How does an antibody grip a surface where greasy side chains sit among charged ones? That is the problem at this site on a YdaU family protein from Bartonella. Covering nonpolar surface usually pays, but taking water away from a charge is costly unless the binder supplies a partner.

The target: MSNGMPWVRFYLYDWISGTNGMTLEQRGAYMTLLVLMYEKKAPLKTDFETLARACNCSQKKFAAIVEYLIKNDKLIQKDDGLWNTRVEKELKEAAFTQEQEGNYDE

The starting antibody Fv: VH: QVQLLESGAELARPGASVKLSCKASGYTSTSIGMQWVRQRPGQGLEWIGAIDFYYGKGRYSQKFKGKATLTADTSSSTASMQLSSLASEDSAVYYCARGAFTPYYWGQGTSVTVSS VL: DIQMTQSPSSLSASLGGKVTITCKANQDIKNQLAWYQHKPGKGPRLLIYYTSILASGISSRFSGSGSGRDYSFSISNLEPEDAATYYCLQGRGYPRTFGGGTKLEIK

Modelled complex:
Amino acid sequence: MSNGMPWVRFYLYDWISGTNGMTLEQRGAYMTLLVLMYEKKAPLKTDFETLARACNCSQKKFAAIVEYLIKNDKLIQKDDGLWNTRVEKELKEAAFTQEQEGNYDE
Amino acid sequence: QVQLLESGAELARPGASVKLSCKASGYTSTSIGMQWVRQRPGQGLEWIGAIDFYYGKGRYSQKFKGKATLTADTSSSTASMQLSSLASEDSAVYYCARGAFTPYYWGQGTSVTVSS
Amino acid sequence: DIQMTQSPSSLSASLGGKVTITCKANQDIKNQLAWYQHKPGKGPRLLIYYTSILASGISSRFSGSGSGRDYSFSISNLEPEDAATYYCLQGRGYPRTFGGGTKLEIK
């Protein structure tokens, strides 16, 4: 079964261009949030205590990083949670591809 | 630097409708929405609602459902609020503000006066 | 809806002094609270977000603290330009809700 391996596409030059000017901590938190969104397949609830712990930073630093990421179009808000438009697009494309492969193989 | 340019003052009769606009200039994302707030004379600030530019979904406080209708045009970075069935209690200064969680950037306010 | 009770509704203080304003929520807002300054004829100005983080370009004379339901905002070394109305705004839930405001007069 081709869907047994957890993976997502990672666009190298989009990452390089999109994170230009970020600090190491901003990039680390951004990547961690993206991974959590892919794992959950839904927006992350705005529980900054939990999310800051996942990013290994203080709640105050995490809150400042989130505001930076939103102001710079790396995160959006959906259903009172943190979200990302690339994640949404990739999840929709993955779901569409899986549906087409299932239908075709039958 | 983001600036929010609100439309000009409105004078209206009871029962009429007005449409207020708010244009973002400078670097702005299509993903950050617009929030709307009013202040009636002698009163505090009231949150009306918010609209995001990406999904076009509006959210309203219960008091303003049916009174306010929020729209957004991502190509012009402009959000609009239509106020319908105007009454004297709708006389206020209306502010737009931009930011997902915390409104950072604010307009100067648009005065709406409803009188017979 | 999340309700914010702000106190006092008004206060008067001397130049160089310090004032403290409080906001209490009717439920835990997880530090998602901002403080604004509002002067007549101008849009509100963000001072503090996420309870204690100073907005860009805001003097360290402004400070905030709190957790859970109880939040405080202080201005130290008062200047004439601090005469304004101050509001808290919760960002935890929709609809967003303001406190009732505090009008600060400088003697």

All structures and effects on binding here are computational calls, not measurements. VH and VL mark the binder's residues, numbered sequentially along each chain rather than by an antibody scheme. Each step applies one or more swaps to the template, the best design so far.

Is VH Y105F with VL Y49D a downgrade from the starting template?

Prediction: Yes, a severe one. The framework residue VL Y49 rests against target E67, while VH Y105 in CDR-H3 only grazes target K71. The variant cannot be placed reliably. An aspartate beside a glutamate may be repelled, though neither swap is tested alone.

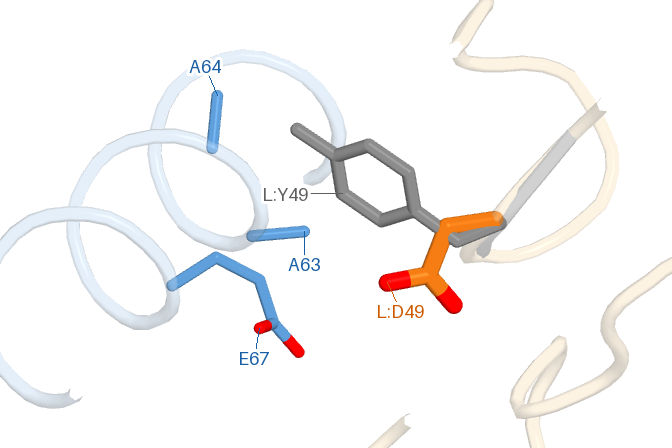
VL Y49D on the earlier pose near target A63, A64 and E67, with the old side chain gray, the new one orange and target residues blue. These views use one predicted model apiece and draw its polar contacts as dashes; only those that persist from model to model count as bonds in the text.

Does VL Q32F raise binding?

Prediction: It does, and this becomes the template. The CDR-L1 glutamine hardly reaches target T46, whereas phenylalanine lies against target T46 and F48. Hydrogen bonds also appear from VH S31 to target D73 and from VL R92 to target T46, so the gain could come from the ring or from these wider adjustments.

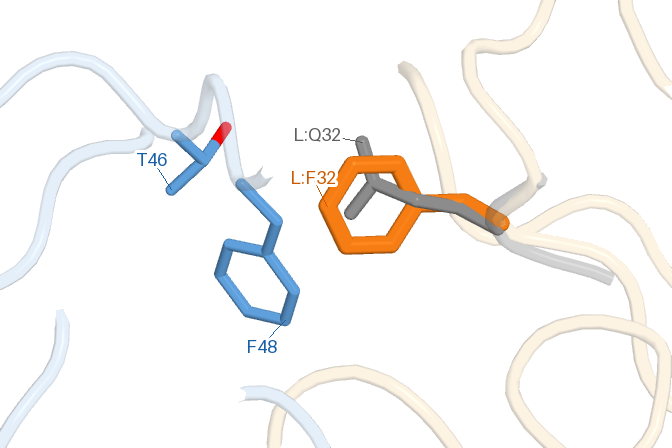
VL Q32F beside target T46 and F48.

Can VL F32N out-bind the template?

Prediction: No, it ties, and phenylalanine stays. Asparagine gives up the packing on target F48. Meanwhile, VH K57 and VH R59 form salt bridges to target D79, replacing the one to target D80. These may compensate, and the ring appears dispensable.

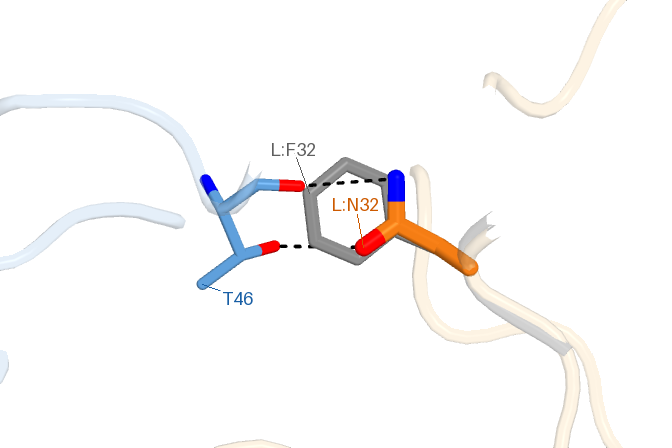
VL F32N near target T46, with the old binder laid onto the new pose.

What is the impact of VL F32W with VL I53D?

Prediction: Strongly negative, most likely. In the template, VL F32 meets target T46 and F48, and VL I53 in CDR-L2 meets target K60 and A63. No dependable pose emerges for the variant. Tryptophan may be too bulky, or aspartate a poor substitute for nonpolar packing.

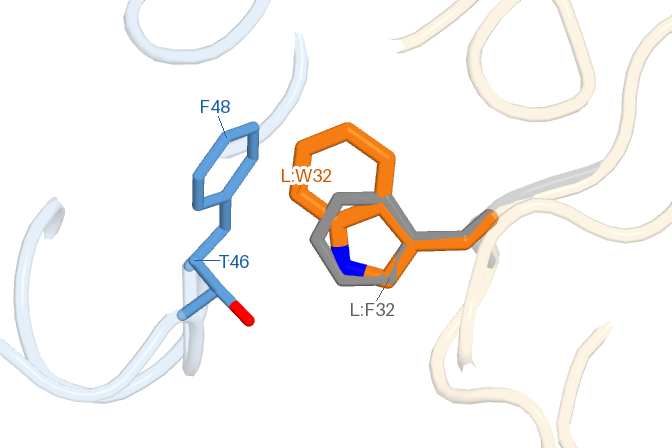
VL F32W on the earlier pose, beside target T46 and F48.

Does the variant with VH S31I, VL F32L and VL R92Q bind less well than the template?

Prediction: Yes, less well. In CDR-H1, VH I31 packs against target D73 and I76 but loses serine's hydrogen bonds to target D73 and the L75 backbone. VL L32 keeps only target F48, and VL Q92 drops arginine's hydrogen bonds to target T46. The lost polar contacts are a plausible cost, but the swaps cannot be separated.

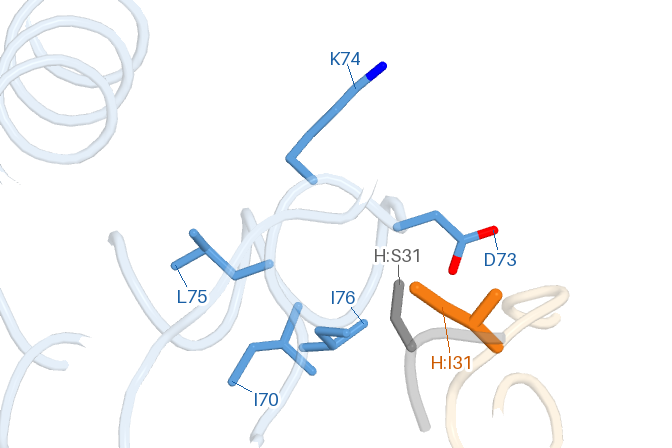
VH S31I among target I70, D73, L75 and I76.

Does combining VH Y54F, VL Y50D and VL S52A outperform the template?

Prediction: No, it underperforms badly, with no trustworthy pose. VL Y50 in CDR-L2 normally covers target F48, Q59 and A63 and hydrogen-bonds to that glutamine, a job a short, charged aspartate seems unsuited to. The other swaps remove hydroxyls from VH Y54, against target I76 and T85, and VL S52, near target K60, and may also contribute.

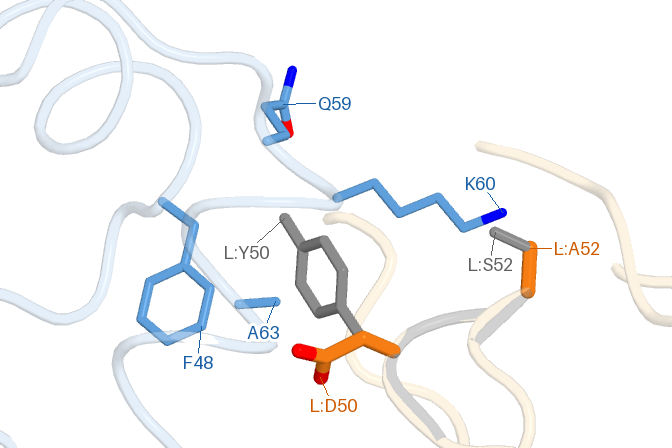
VL Y50D and VL S52A on the earlier pose, with target F48, Q59, K60 and A63.

Should VL R92Y be considered a downgrade?

Prediction: No, essentially a lateral move, and it is not kept. The CDR-L3 arginine hydrogen-bonds to target T46, including its backbone, while tyrosine makes no lasting contact. Those bonds seem to matter little, or new packing of VH S31 against target I76 offsets them.

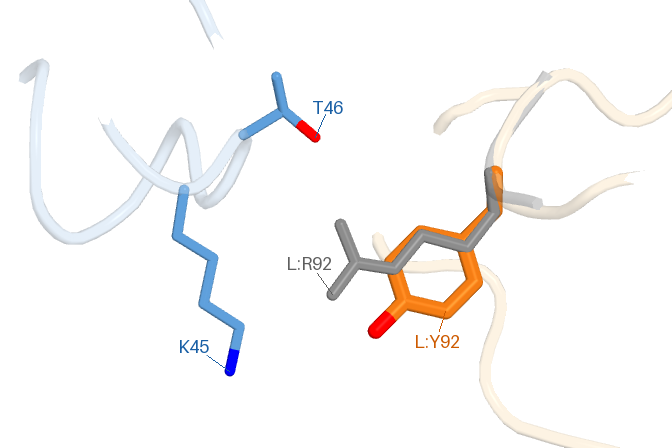
VL R92Y near target K45 and T46.

Do VH R59K, VH Y104V and VL Y50R together raise binding?

Prediction: They don't; they lower it sharply. In the template, VH R59 pairs with target D80, VH Y104 skims target K71, and VL Y50 lies against target F48, Q59 and A63. The variant's placement is uncertain. Since lysine keeps the positive charge, losing the VL Y50 ring is the likelier culprit, though unproven.

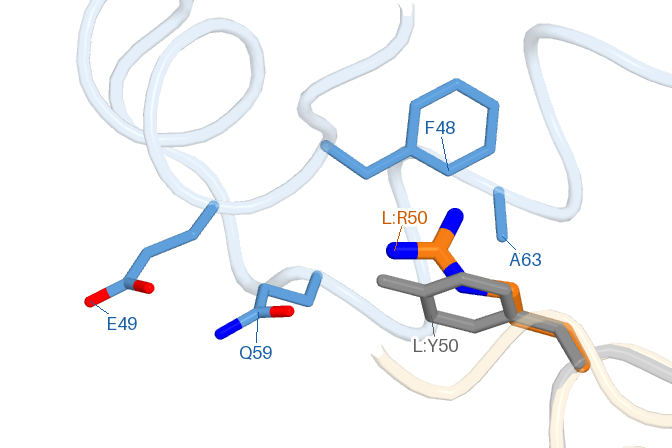
VL Y50R on the earlier pose, with target F48, E49, Q59 and A63.

Can VH G33P with VH Y104P out-bind the template?

Prediction: Yes, it can, and both swaps carry forward. Neither proline, in CDR-H1 or CDR-H3, holds a target contact. VH S31 gains packing against target I76, but other contacts go, including that of VH F101 with target L82. The contacts don't explain the gain; proline's restricted backbone may help shape the loops.

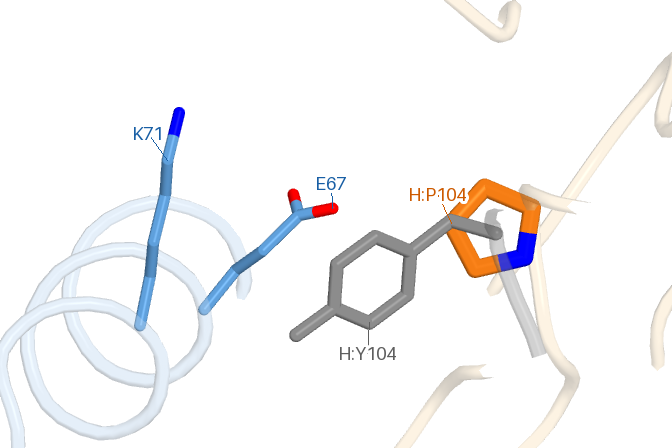
VH Y104P with target E67 and K71.

How does VH F101L affect binding?

Prediction: Very negatively, most likely. This CDR-H3 phenylalanine nestles among target T46, F48, I70 and Q77, whereas leucine only brushes target F48 and Q77. Both side chains are hydrophobic, so the site apparently needs the ring's reach and broad face too.

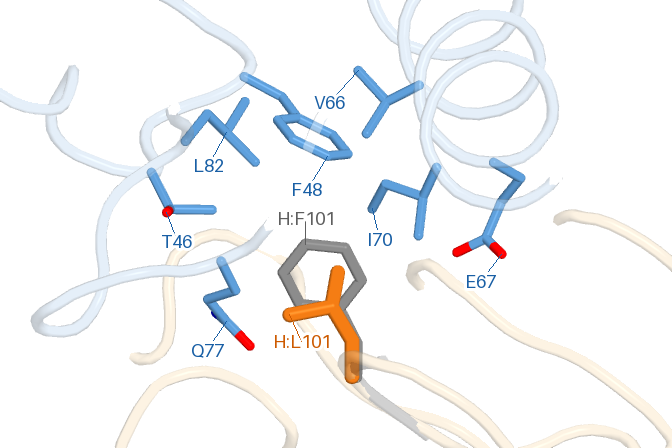
VH F101L among target T46, F48, V66, I70, Q77 and L82.

Does VH F101L paired with VL Y49K bind less well than the template?

Prediction: Yes, less well. Leucine again makes only glancing contact, and VL Y50 loses its packing against target A63. VL K49 replaces tyrosine's hydrogen bond to target E67 with a salt bridge. The drop is milder than with VH F101L alone, suggesting that the charge pair recovers some ground.

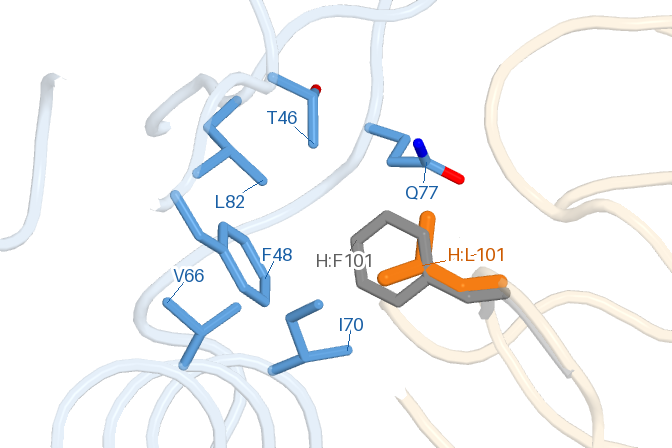
VH F101L surrounded by target T46, F48, V66, I70, Q77 and L82.

Does the variant with VH S29N, VH I32V and VH Y55R outperform the template?

Prediction: No, it falls far behind and finds no convincing pose. VH S29 had hydrogen-bonded to target D73 and the K71 backbone, and VH I32 had leaned on target I70 and K71. VH Y55 in CDR-H2 had spanned target I76, K78 and E88, hydrogen-bonding to the last. Disturbing any of these could be responsible.

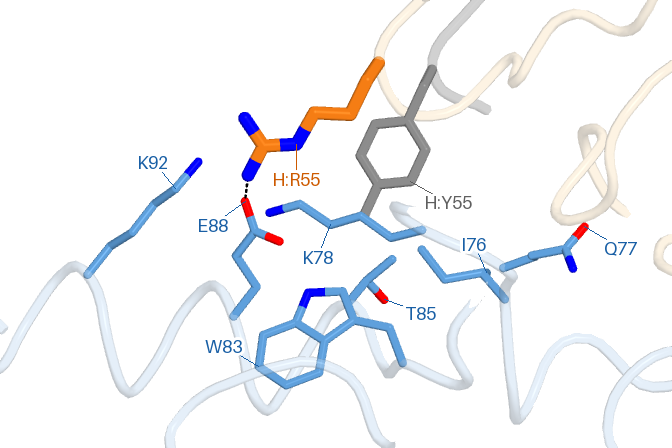
VH Y55R on the earlier pose, near target I76, K78, W83 and E88.

Is VH S31R with VH Y54H a downgrade?

Prediction: Yes, a large one. The small VH S31 fits against target I70, D73 and I76, hydrogen-bonding to the aspartate, and VH Y54 covers target I76 and T85. With no reliable pose, we can only infer that arginine crowds its spot despite the attractive charge, or that histidine covers too little.

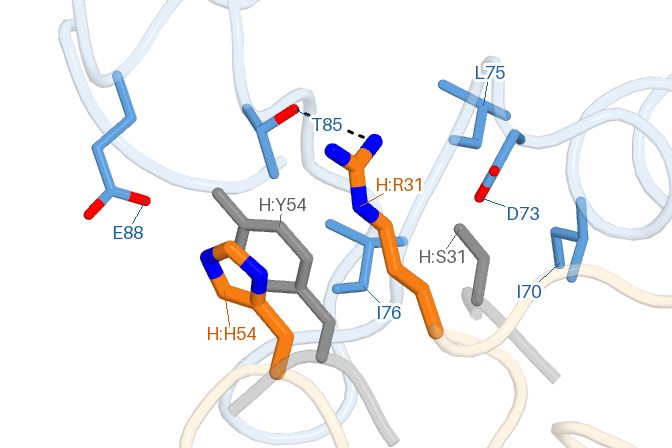
VH S31R and VH Y54H on the earlier pose, with target I70, D73, I76 and T85.

Do VH G56L, VH P103I and VL G91S raise binding?

Prediction: They do, and all three join the template. These positions, in CDR-H2, CDR-H3 and CDR-L3, have no persistent target contact before or after. Elsewhere, VH F101 adds packing against target V66 and L82, and VH Y27 hydrogen-bonds to the backbone of target K71. The benefit looks indirect, and no single swap can claim it.

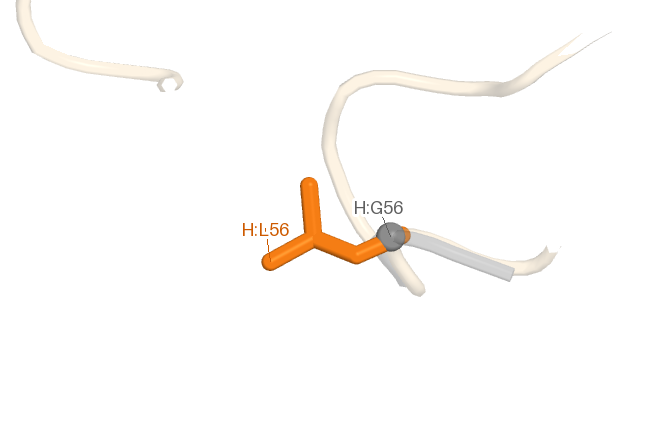
VH G56L, with no target residue close enough to draw.

Can VH T102N with VL Y50N out-bind the template?

Prediction: No, it falls far short, and its placement is unresolved. VH T102 in CDR-H3 both touches and hydrogen-bonds to target E67, while VL Y50 covers target F48, Q59 and A63. Asparagine can hydrogen-bond too, but probably reproduces neither side chain's packing.

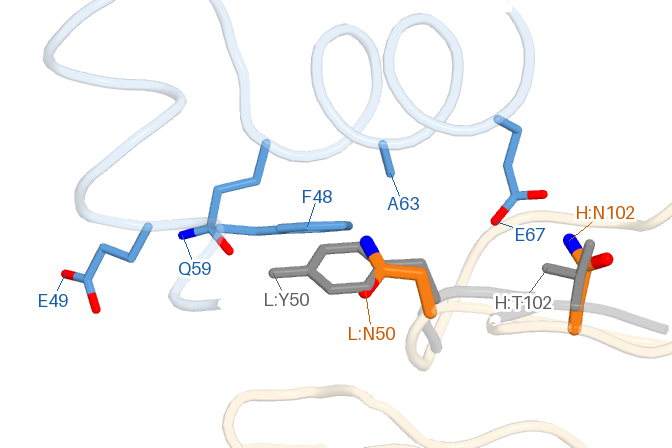
VL Y50N and VH T102N on the earlier pose, with target F48, Q59, A63 and E67.

What is the combined impact of VH Y55V, VH F101Y and VL S52D?

Prediction: Heavily negative, most likely, with no credible pose to inspect. Valine removes the ring against target I76 and K78 and the hydroxyl bonded to target E88. Tyrosine brings a hydroxyl into the largely nonpolar patch around target V66, I70 and L82. Either could hurt, as could the new charge where VL S52 grazes target K60.

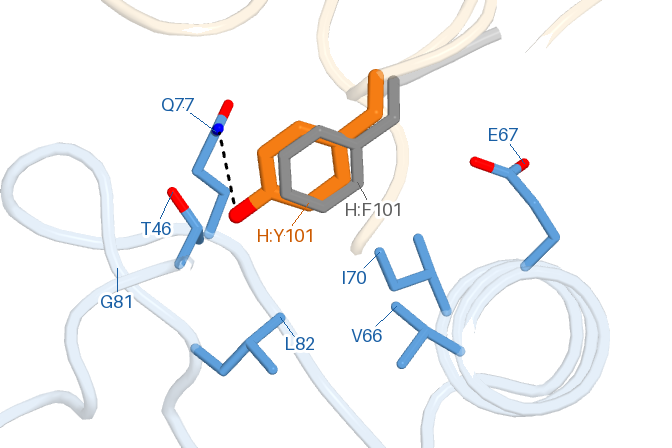
VH F101Y on the earlier pose, among target T46, V66, I70, Q77 and L82.

Does VH I32L bind less well than the template?

Prediction: No, about as well, and isoleucine stays. Both isomers sit against target I70 and K71, so this CDR-H1 position seems to accept either branching pattern. A new hydrogen bond from VH Y105 to target K71 brings no evident net gain.

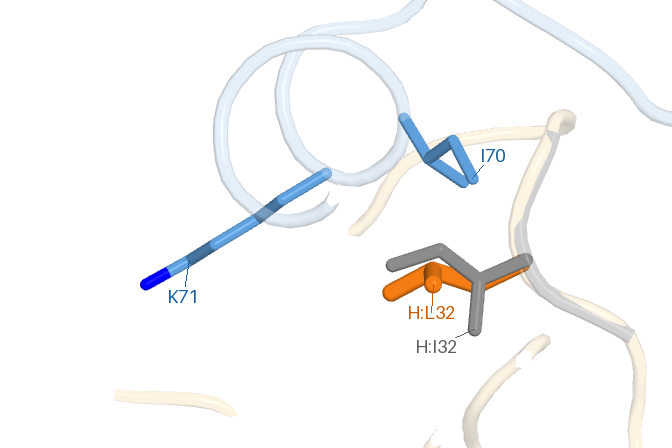
VH I32L beside target I70 and K71.

The best design overall carries VH G33P, G56L, P103I and Y104P with VL Q32F and G91S. It has a confidently modelled interface and is predicted to bind far better than the start.

Its sequence: VH: QVQLLESGAELARPGASVKLSCKASGYTSTSIPMQWVRQRPGQGLEWIGAIDFYYLKGRYSQKFKGKATLTADTSSSTASMQLSSLASEDSAVYYCARGAFTIPYWGQGTSVTVSS VL: DIQMTQSPSSLSASLGGKVTITCKANQDIKNFLAWYQHKPGKGPRLLIYYTSILASGISSRFSGSGSGRDYSFSISNLEPEDAATYYCLQSRGYPRTFGGGTKLEIK

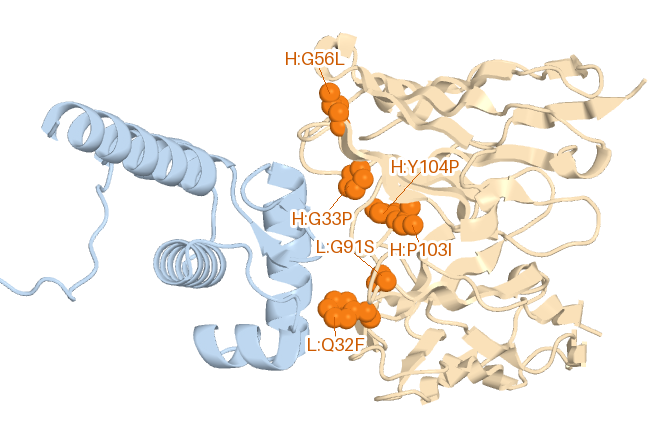
The final complex, with the target pale blue, the binder pale orange and side chains that differ from the start as orange spheres.

So what does this target want? The predictions favor phenylalanine at VH 101, filling the patch formed by target T46, F48, V66, I70, Q77 and L82. Around it, they favor tyrosines at VL 50, VH 54 and VH 55, a small hydrogen-bonding serine at VH 31 facing target D73, and threonine at VH 102 facing target E67, although that evidence comes from combined swaps.

VL 32, VL 92 and VH 32 each tolerate an alternative, and loop positions that do not grip the target offer room for predicted gains. The clearest thing to avoid is shrinking VH F101 to leucine. More tentatively, avoid stripping away the surrounding tyrosine rings, enlarging VH S31, or placing aspartate in and beside CDR-L2.